The starting design was a nanobody (VHH) of 124 residues, modelled against a WXG100 family type VII secretion target from Nocardia.

Target sequence: MGSRTREGYPIPADKNPFGLSAELIFPYDQAATLVTAAQRVGNTAVRGQVELIRKMLGNPNDVSTVLGAWQTAISELTMSIDGSDDGNGLTTARASVNARWNGSAKDAAVAYLDQLLEMTPAQRTVMKEITDQINNFSALVTQNYATAIVHITKYAAIVAELSGGLLEEIREALTLDGGSIETKILEALGQFMEETGKVIESVITYKNNLAGTMDAIITRAGEIAVPAAIAPDALDTTGWQPRNPTGPGWGSPS

Starting nanobody sequence: QVQLVESGGGLVQAGGSLRLSCAASRRTFIGSEMAWFRQAPGKEREFVAKISYSGRYKTYGDSVKGRFTISRDNAEYLVYLQMDSLKPEDTAVYYCAAKRYVLSSGRFSPKTYWGQGTQVTVSS

Predicted starting complex, target first:
Amino acid sequence: MGSRTREGYPIPADKNPFGLSAELIFPYDQAATLVTAAQRVGNTAVRGQVELIRKMLGNPNDVSTVLGAWQTAISELTMSIDGSDDGNGLTTARASVNARWNGSAKDAAVAYLDQLLEMTPAQRTVMKEITDQINNFSALVTQNYATAIVHITKYAAIVAELSGGLLEEIREALTLDGGSIETKILEALGQFMEETGKVIESVITYKNNLAGTMDAIITRAGEIAVPAAIAPDALDTTGWQPRNPTGPGWGSPS
Amino acid sequence: QVQLVESGGGLVQAGGSLRLSCAASRRTFIGSEMAWFRQAPGKEREFVAKISYSGRYKTYGDSVKGRFTISRDNAEYLVYLQMDSLKPEDTAVYYCAAKRYVLSSGRFSPKTYWGQGTQVTVSS
Repeated sequence: MGSRTREGYPIPADKNPFGLSAELIFPYDQAATLVTAAQRVGNTAVRGQVELIRKMLGNPNDVSTVLGAWQTAISELTMSIDGSDDGNGLTTARASVNARWNGSAKDAAVAYLDQLLEMTPAQRTVMKEITDQINNFSALVTQNYATAIVHITKYAAIVAELSGGLLEEIREALTLDGGSIETKILEALGQFMEETGKVIESVITYKNNLAGTMDAIITRAGEIAVPAAIAPDALDTTGWQPRNPTGPGWGSPS
Repeated sequence: QVQLVESGGGLVQAGGSLRLSCAASRRTFIGSEMAWFRQAPGKEREFVAKISYSGRYKTYGDSVKGRFTISRDNAEYLVYLQMDSLKPEDTAVYYCAAKRYVLSSGRFSPKTYWGQGTQVTVSS
């Protein structure tokens, strides 16, 4: 019964389950060094802070899925406007109706399609803004996480040297010069807590500001004017006239 | 994590038909733009078709328009390429592709993932 987790920090078999680049892989060995040193000197806060840092990125694959879903929605909206190889969009439908017909019913249909088309840039802008905000927050979290794991590595090295990772002669010199090794370890852990606390506060501050930004986007989304449904009699084709009576579909000259 | 598996390739005579399939994991399929590409020997990889998530909007390369049809089964996480009126110049390795946002250089950016490909050979 190995006791990897009994007094120390658990280290998983797969240290990179999300396939992150090397500079973003959580430094499990250094985290274990730091947590072990903290436990030996009675510091109970470092383990919790290290866990907060480890979890800071969450699940990048879930973020990938959300961003992909938003990009798919933007692409689908764009194609519903512009059309595709085997489907009309609003733009191509408007052009076809305008080119092939005359009369007041045609004018009403084209005007309605123009009203629909006028709202679509605002819709795409809102969706793009949401996507950009998700990625901007993720980028800020990733940068702060990268900083925090550098602190884990730095302070793990410091406490390893203080804990007798050095030659015995150096350890004896530190003891003879006054402060206990335990006091120096506690000071290093305090600096670790302070520096990583600043990183965590930066993420919290951005998260709070993001809530206001998202509220503003939602407000603009609610202000997008949606045209009323076209009146049924406006689409009555009994008054429609082909634009070129001698062309295809009506009034051949022969 | 990201897995795309093509099947249905083979040898067919000119004028014949084949149907290719691409199976994706649920995580890969949802939130990903899906497409088919092909690569003939000595040529660069060529866009063949893509399909919107809803299946309503399809885009084709000029060399295959009117002959190939892309479709998807969202319940089974499958994308298909129906290839009709095949020509010897359609001979290539056909790849399924998924575009996913992945964390790179501190931001989530789109990255294309490829299946291993399936050989299609059209004899004259």

Residues are numbered sequentially along each chain, without an antibody numbering scheme. The binder's CDR2 lay along the target helix carrying Thr72, Glu76 and Met79 and reached the adjoining loop at Ser84 to Asp86, where framework residues Tyr60 and Lys65 also met target Asp85. CDR3 covered target residues between Pro60 and Gln71, together with Leu24 and the helix from Asn135 to Thr142. CDR1 made lighter contact. All structures and binding effects described here were computed, and none was measured.

The first trial changed CDR3 residue Tyr101 to Glu. The tyrosine had rested against target Leu67 and Gln71, hydrogen bonding to Gln71 and, through its backbone, to Ser64. The variant showed reduced predicted binding, and the starting design remained the current lead. No reliable placement emerged, but a charged carboxylate was probably a poor substitute for a ring beside a leucine.

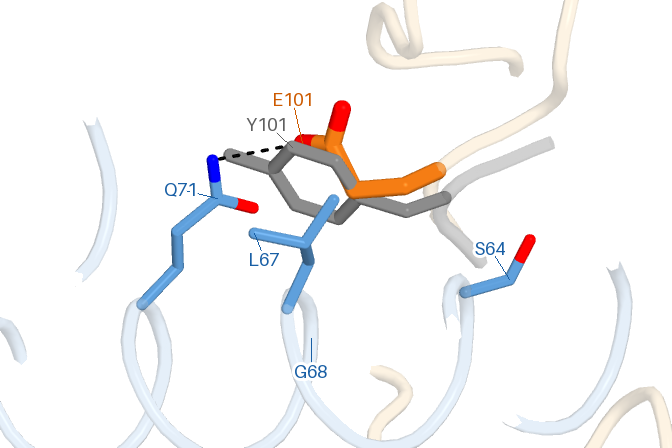
Tyr101 to Glu near target Ser64, Leu67 and Gln71, with the old side chain gray, the new one orange and the target's residues blue. These views use one predicted model apiece and draw its polar contacts as dashes; the text counts only contacts that most of the models share.

Trial 2 changed Gly31 to Thr in CDR1, where the glycine had only grazed target Thr65, Gly68, Ala69 and Thr72. Tighter binding was computed, and the variant became the current lead. The threonine settled against Thr65, Gly68 and Ala69, and its backbone hydrogen bonded to Thr72. Elsewhere, binder Ser52 reached target Met79, while binder Lys58 and Arg100 gained hydrogen bonds. Replacing a flexible glycine may have steadied the loop while adding surface against the helix.

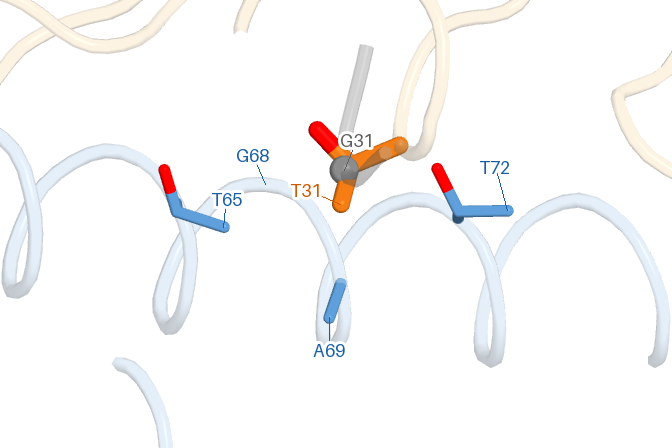
Gly31 to Thr, with target Thr65, Gly68, Ala69 and Thr72.

Trial 3 changed Tyr57 to Lys, removing a CDR2 ring that had lain across target Met79, Ser80 and Ser84. With lysine swapped in, the nanobody ended up a far weaker binder in the prediction, and the change was dropped. The model could not place the variant with confidence. A slender, charged chain presumably could not replace the ring's broad contact.

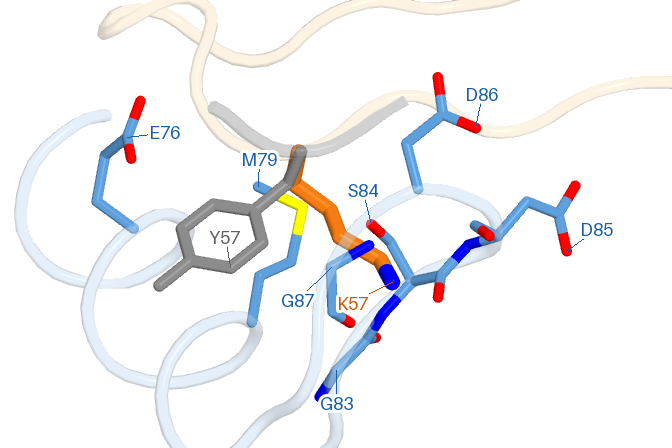
Tyr57 to Lys, laid onto the earlier design's pose, with target Glu76, Met79, Ser84 and Asp86.

Trial 4 changed Gly106 to Met. This CDR3 glycine had made only glancing contact with target Ser138, Ala139 and Thr142. According to the prediction, the change made the binder better at holding the target, and it was carried forward. The methionine nestled among target Leu24, Thr142, Gln143 and Ala146, probably covering nonpolar surface that glycine had left open. Binder Tyr101 gained contact with target Gly68 and lost its hydrogen bond to Gln71, a loss the design evidently tolerated.

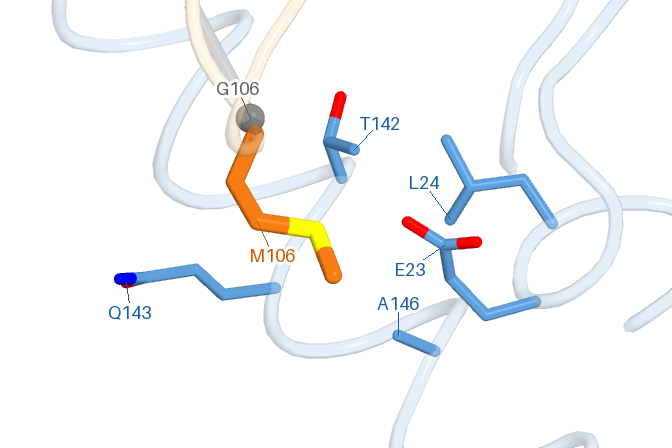
Gly106 to Met, with target Leu24, Thr142, Gln143 and Ala146.

Trial 5 combined Arg27 to Ile, Tyr57 to Val and Leu103 to Ile. In CDR1, Arg27 had touched target Asn61; Tyr57 had covered Met79, Ser80 and Ser84; and in CDR3, Leu103 had leaned on Leu24 and Thr142. The variant's predicted affinity came out far behind that of the current lead, which was kept. No dependable binding arrangement was found. Losing the Tyr57 ring was a plausible cause, given trial 3, but the changes could not be separated.

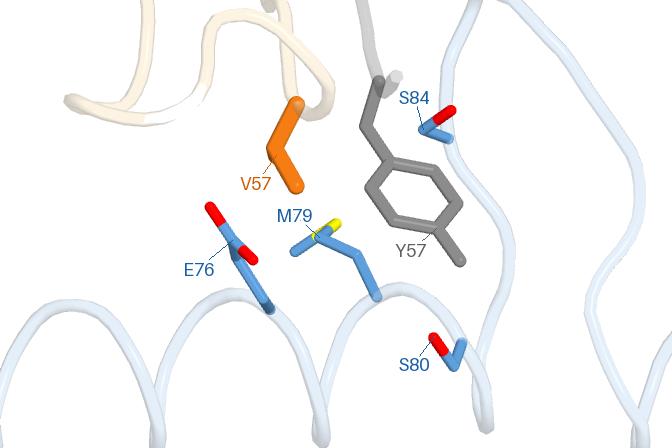
Tyr57 to Val, with target Glu76, Met79, Ser80 and Ser84.

Trial 6 changed Ser52 to Phe, Tyr53 to Leu and Tyr101 to Phe. In CDR2, Ser52 had hydrogen bonded to target Glu76 and touched Met79, while Tyr53 had rested on Thr72 with its backbone bonded to Glu76. Tyr101 had lain along target Ser64, Leu67, Gly68 and Gln71. The variant lost much of its predicted affinity and was discarded. Its position on the target was uncertain. A bulky ring at position 52 may have disrupted the bonding around Glu76, although any of the changes could have contributed.

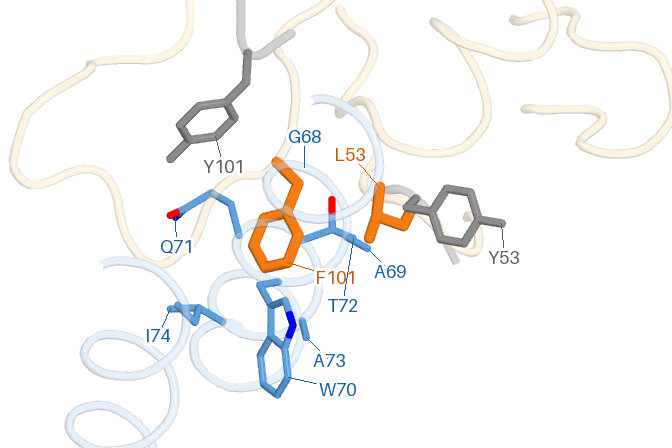
Tyr101 to Phe and Tyr53 to Leu, laid onto the earlier design's pose, with target Gly68, Ala69, Gln71 and Thr72.

Trial 7 changed Ser52 to Gly, removing the side chain that had met target Glu76 and Met79. The variant showed reduced binding in the model and was not kept. Glycine merely brushed those residues. Binder Arg100 also lost a hydrogen bond to target Ser64, and new links from binder Arg27 to target Asn61 and Asp62 did not compensate. The serine's hydroxyl, a good partner for a carboxylate, was probably the important loss.

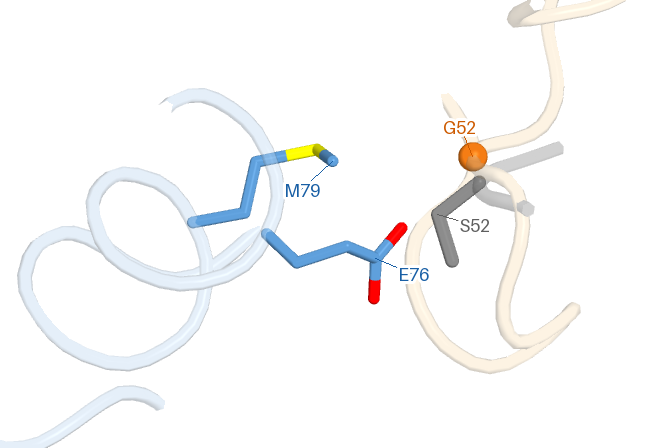
Ser52 to Gly, with target Glu76 and Met79.

Trial 8 combined Ile30 to Gly, Thr59 to Phe and Phe108 to Gln. Ile30 in CDR1 had made no consistent contact, and Thr59 in CDR2 had skimmed target Ser84 and Asp85. Phe108 in CDR3 had sat among target Pro60, Val63, Ser64, Leu67 and Ser138, its backbone bonded to Asn135. Tighter binding was computed for the combination, which became the current lead.

Gly30 likewise stayed clear of the target, while Phe59 lay against target Met79 and Ser84. Gln108 kept the contacts with Val63, Ser64, Leu67 and Asn135, and added hydrogen bonds to Ser64 and the backbone of Pro60. Binder Leu103 also reached Pro60. A second ring on Met79 offered a plausible explanation, but this trial could not credit any single change.

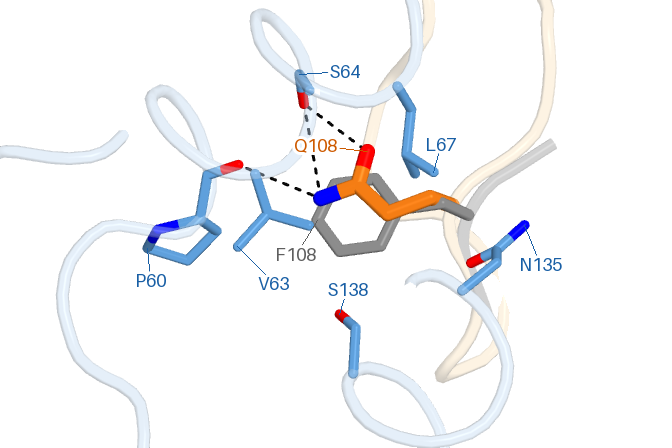
Phe108 to Gln, with target Pro60, Val63, Ser64, Leu67 and Asn135.

Trial 9 changed Thr31 to His. By this stage, the threonine's steady contact was its backbone hydrogen bond to target Thr72. With histidine swapped in, the nanobody was predicted to bind much like the current lead, so threonine stayed. Histidine preserved the bond and touched target Ala69. Since the bond came from the backbone, the side chain's identity probably mattered little.

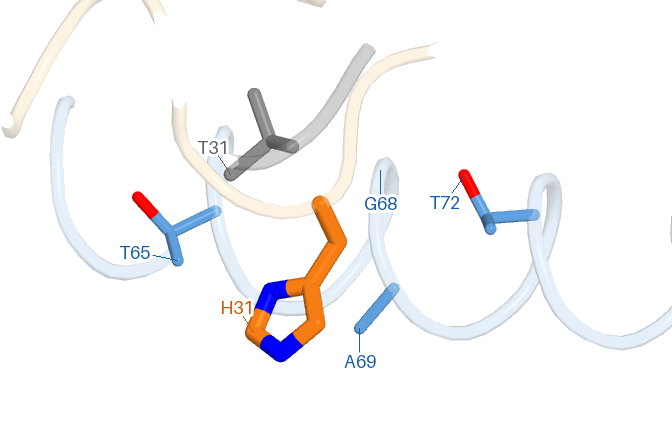
Thr31 to His, with target Thr65, Gly68, Ala69 and Thr72.

Trial 10 changed Tyr57 to Ser, placing a small polar residue where the ring had spanned target Met79, Ser80 and Ser84. According to the prediction, this made the binder worse at holding the target, and tyrosine was retained. Serine still touched Met79 but no longer reached Ser80 or Ser84. Together with the lysine result, this suggested that the site needed the ring's breadth, which a hydroxyl alone could not supply.

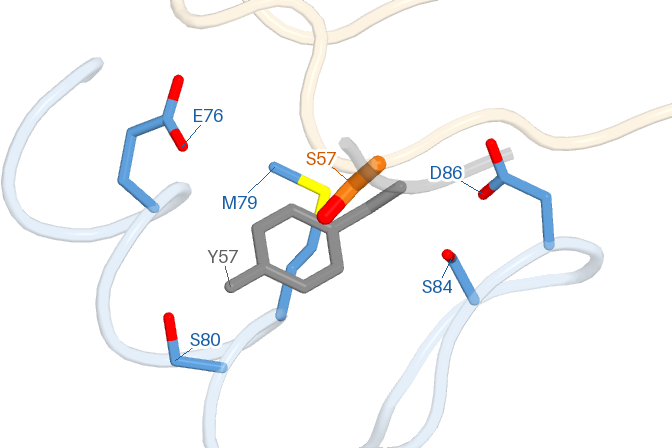
Tyr57 to Ser, with target Met79, Ser80 and Ser84.

Trial 11 changed Thr31 to Leu, again at the residue whose backbone bonded to target Thr72. The variant's computed affinity came out about even with the current lead, which stood. Leucine kept the bond and met target Ala69, while a salt bridge between binder Lys58 and target Asp86 disappeared. Threonine, histidine and leucine all served, suggesting that the gain in trial 2 came from replacing glycine more than from any particular chemistry.

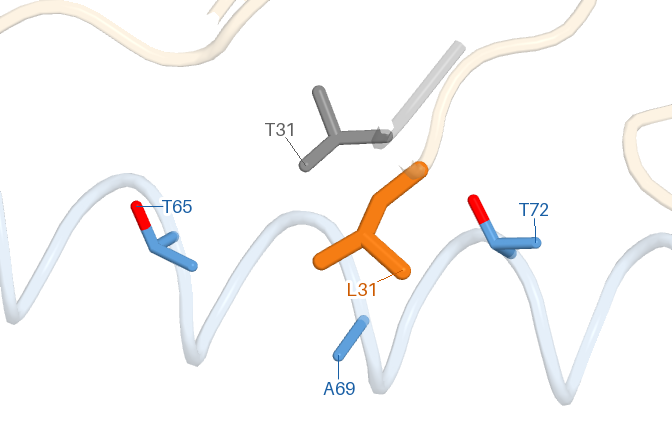
Thr31 to Leu, with target Thr65, Ala69 and Thr72.

Trial 12 combined Ser52 to Ile, Tyr57 to Arg and Tyr101 to Phe. The original residues had respectively bonded to target Glu76, covered Met79, Ser80 and Ser84, and lined the helix from Ser64 to Gln71. The variant lost a great deal of predicted affinity and was set aside.

Ile52 touched Glu76 and Met79 but offered no hydrogen bond, and binder Tyr53 lost its own backbone bond to Glu76. Arg57 lay on Met79 and Ser84 and bonded to Ser80, while Phe101 no longer reached Gln71. The salt bridge from binder Lys58 to target Asp86 was also lost. Weakened bonding around Glu76 probably contributed, though its share could not be isolated.

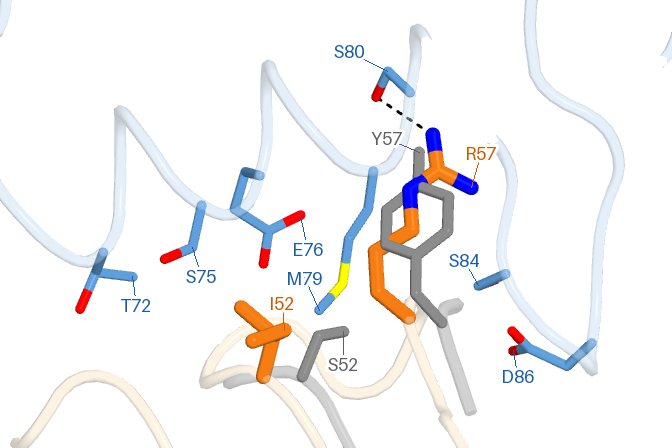
Tyr57 to Arg and Ser52 to Ile, with target Glu76, Met79, Ser80 and Ser84.

Trial 13 changed only Ser52, the partner of target Glu76 and Met79, to Met. The variant showed reduced predicted binding and was dropped. Methionine pressed against Glu76 without a hydrogen bond and lost contact with Met79. Both a smaller and a larger replacement had now fared worse, pointing to the missing hydroxyl as the likely common cause.

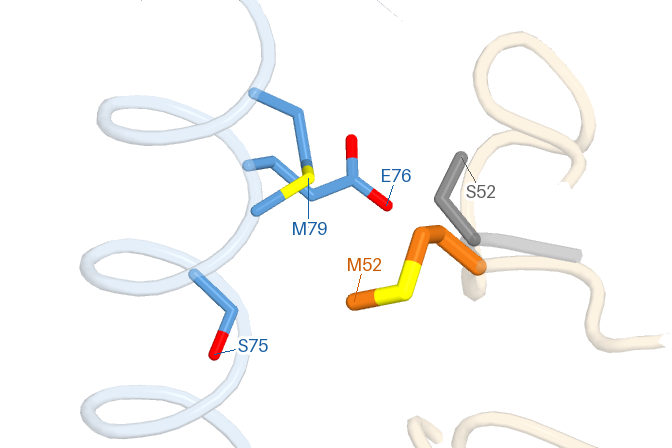
Ser52 to Met, with target Ser75, Glu76 and Met79.

Trial 14 changed Tyr53 to Phe. The tyrosine had rested on target Thr72, with its backbone bonded to Glu76. Essentially unaltered binding was computed, and the current lead was kept. Phenylalanine reproduced both interactions, so the tyrosine's hydroxyl appeared dispensable here.

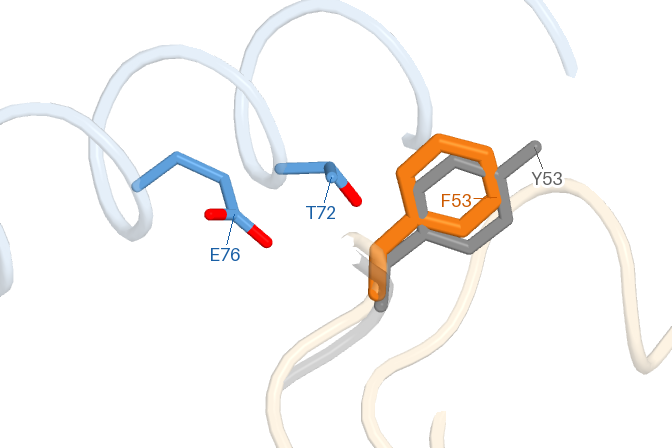
Tyr53 to Phe, with target Thr72 and Glu76.

Trial 15 changed Gln108 back to Phe. The glutamine had hydrogen bonded to target Pro60, Ser64 and Asn135 and touched Val63 and Leu67. With the ring swapped back in, the nanobody was expected to bind about as well as the current lead, and glutamine stayed. Phenylalanine regained its earlier contacts, and binder Arg100 bonded to target Asn61 and Ser64, while binder Leu103 left Pro60. Polar and nonpolar contacts seemed to trade evenly, implying that the gain in trial 8 owed more to Phe59 or Gly30.

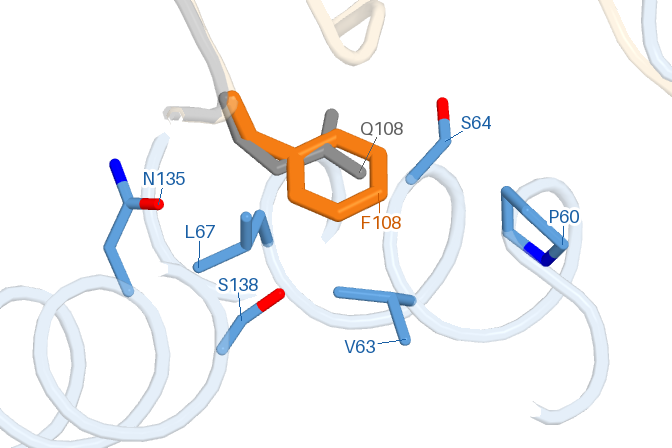
Gln108 to Phe, with target Pro60, Val63, Ser64, Leu67 and Ser138.

Trial 16 combined Phe59 to Thr, Met106 to Arg and Gln108 to Phe. Phe59 had covered target Met79 and Ser84, Met106 had sat among Leu24, Thr142, Gln143 and Ala146, and Gln108 had occupied the site beside Pro60 and Ser64. According to the prediction, the combination made the binder worse at holding the target, and it was not adopted.

Thr59 only skimmed target Ser84 and Asp85, and Arg106 made faint contacts, even with nearby target Glu23. Phe108 sat as before. Because that change had been neutral alone, the loss probably arose from poorer packing at position 59, position 106 or both.

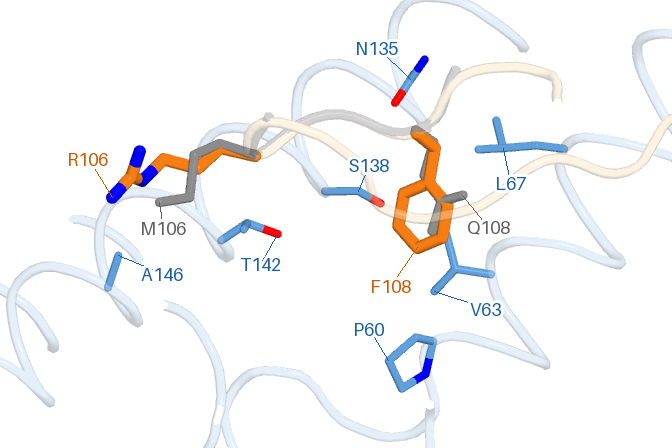
Gln108 to Phe and Met106 to Arg, with target Pro60, Val63, Leu67, Thr142 and Ala146.

Trial 17 changed Gln108 to Tyr, replacing the amide that had bonded to target Ser64 and the backbone of Pro60. The variant's predicted affinity came out roughly even with the current lead, so glutamine remained. Tyrosine lay against target Pro60, Val63, Leu67 and Ser138 and kept the backbone bond to Asn135. As with phenylalanine, ring contacts apparently made up for the lost hydrogen bonds.

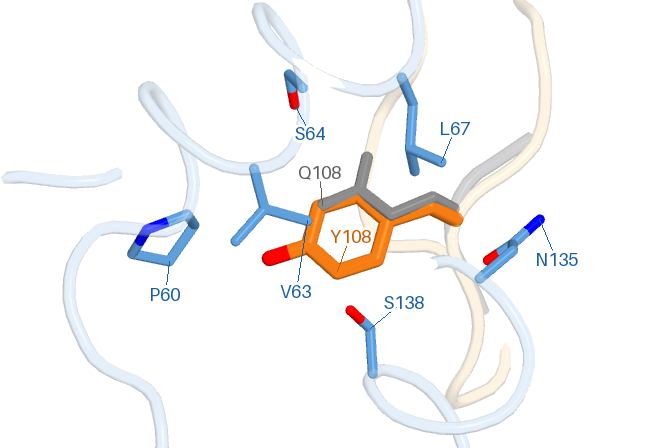
Gln108 to Tyr, with target Pro60, Val63, Leu67, Asn135 and Ser138.

The best design overall was the one from trial 8, carrying Ile30 to Gly, Gly31 to Thr, Thr59 to Phe, Gly106 to Met and Phe108 to Gln. It was predicted to bind far better than the starting design, and its interface was modelled with confidence.

Final nanobody sequence: QVQLVESGGGLVQAGGSLRLSCAASRRTFGTSEMAWFRQAPGKEREFVAKISYSGRYKFYGDSVKGRFTISRDNAEYLVYLQMDSLKPEDTAVYYCAAKRYVLSSMRQSPKTYWGQGTQVTVSS

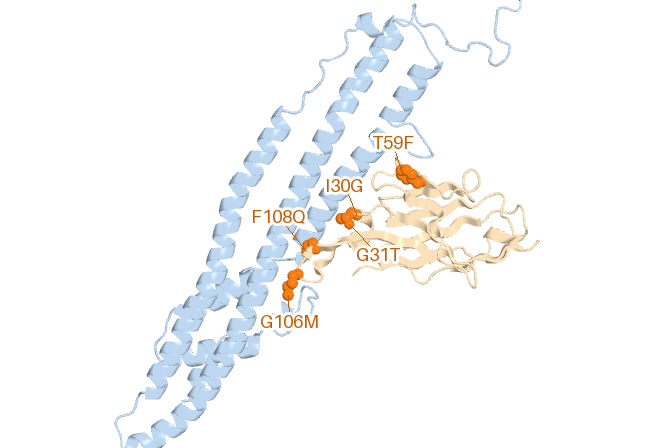
The whole final complex, with the target pale blue, the binder pale orange and the side chains that differ from the start shown as orange spheres.

Against this target, the predictions favored a CDR2 that paired hydrogen bonds to target Glu76 with aromatic cover over Met79 and Ser84. That meant serine at binder position 52 and tyrosine at 57, probably helped by phenylalanine at 59, while either ring served at 53. Binder Ser54, Lys58, Tyr60 and Lys65 supplied further polar contacts to target Glu76, Asp85 and Asp86, but were never varied.

In CDR3, the predictions favored tyrosine at 101 beside target Leu67 and the long, nonpolar methionine at 106 between target Leu24 and Ala146. Position 108 accepted glutamine, phenylalanine or tyrosine, and position 31 in CDR1 accepted threonine, histidine or leucine. The choices to avoid were glycine at 31 or 106, loss of the hydroxyl at 52, a small or charged residue at 57, and glutamate at 101.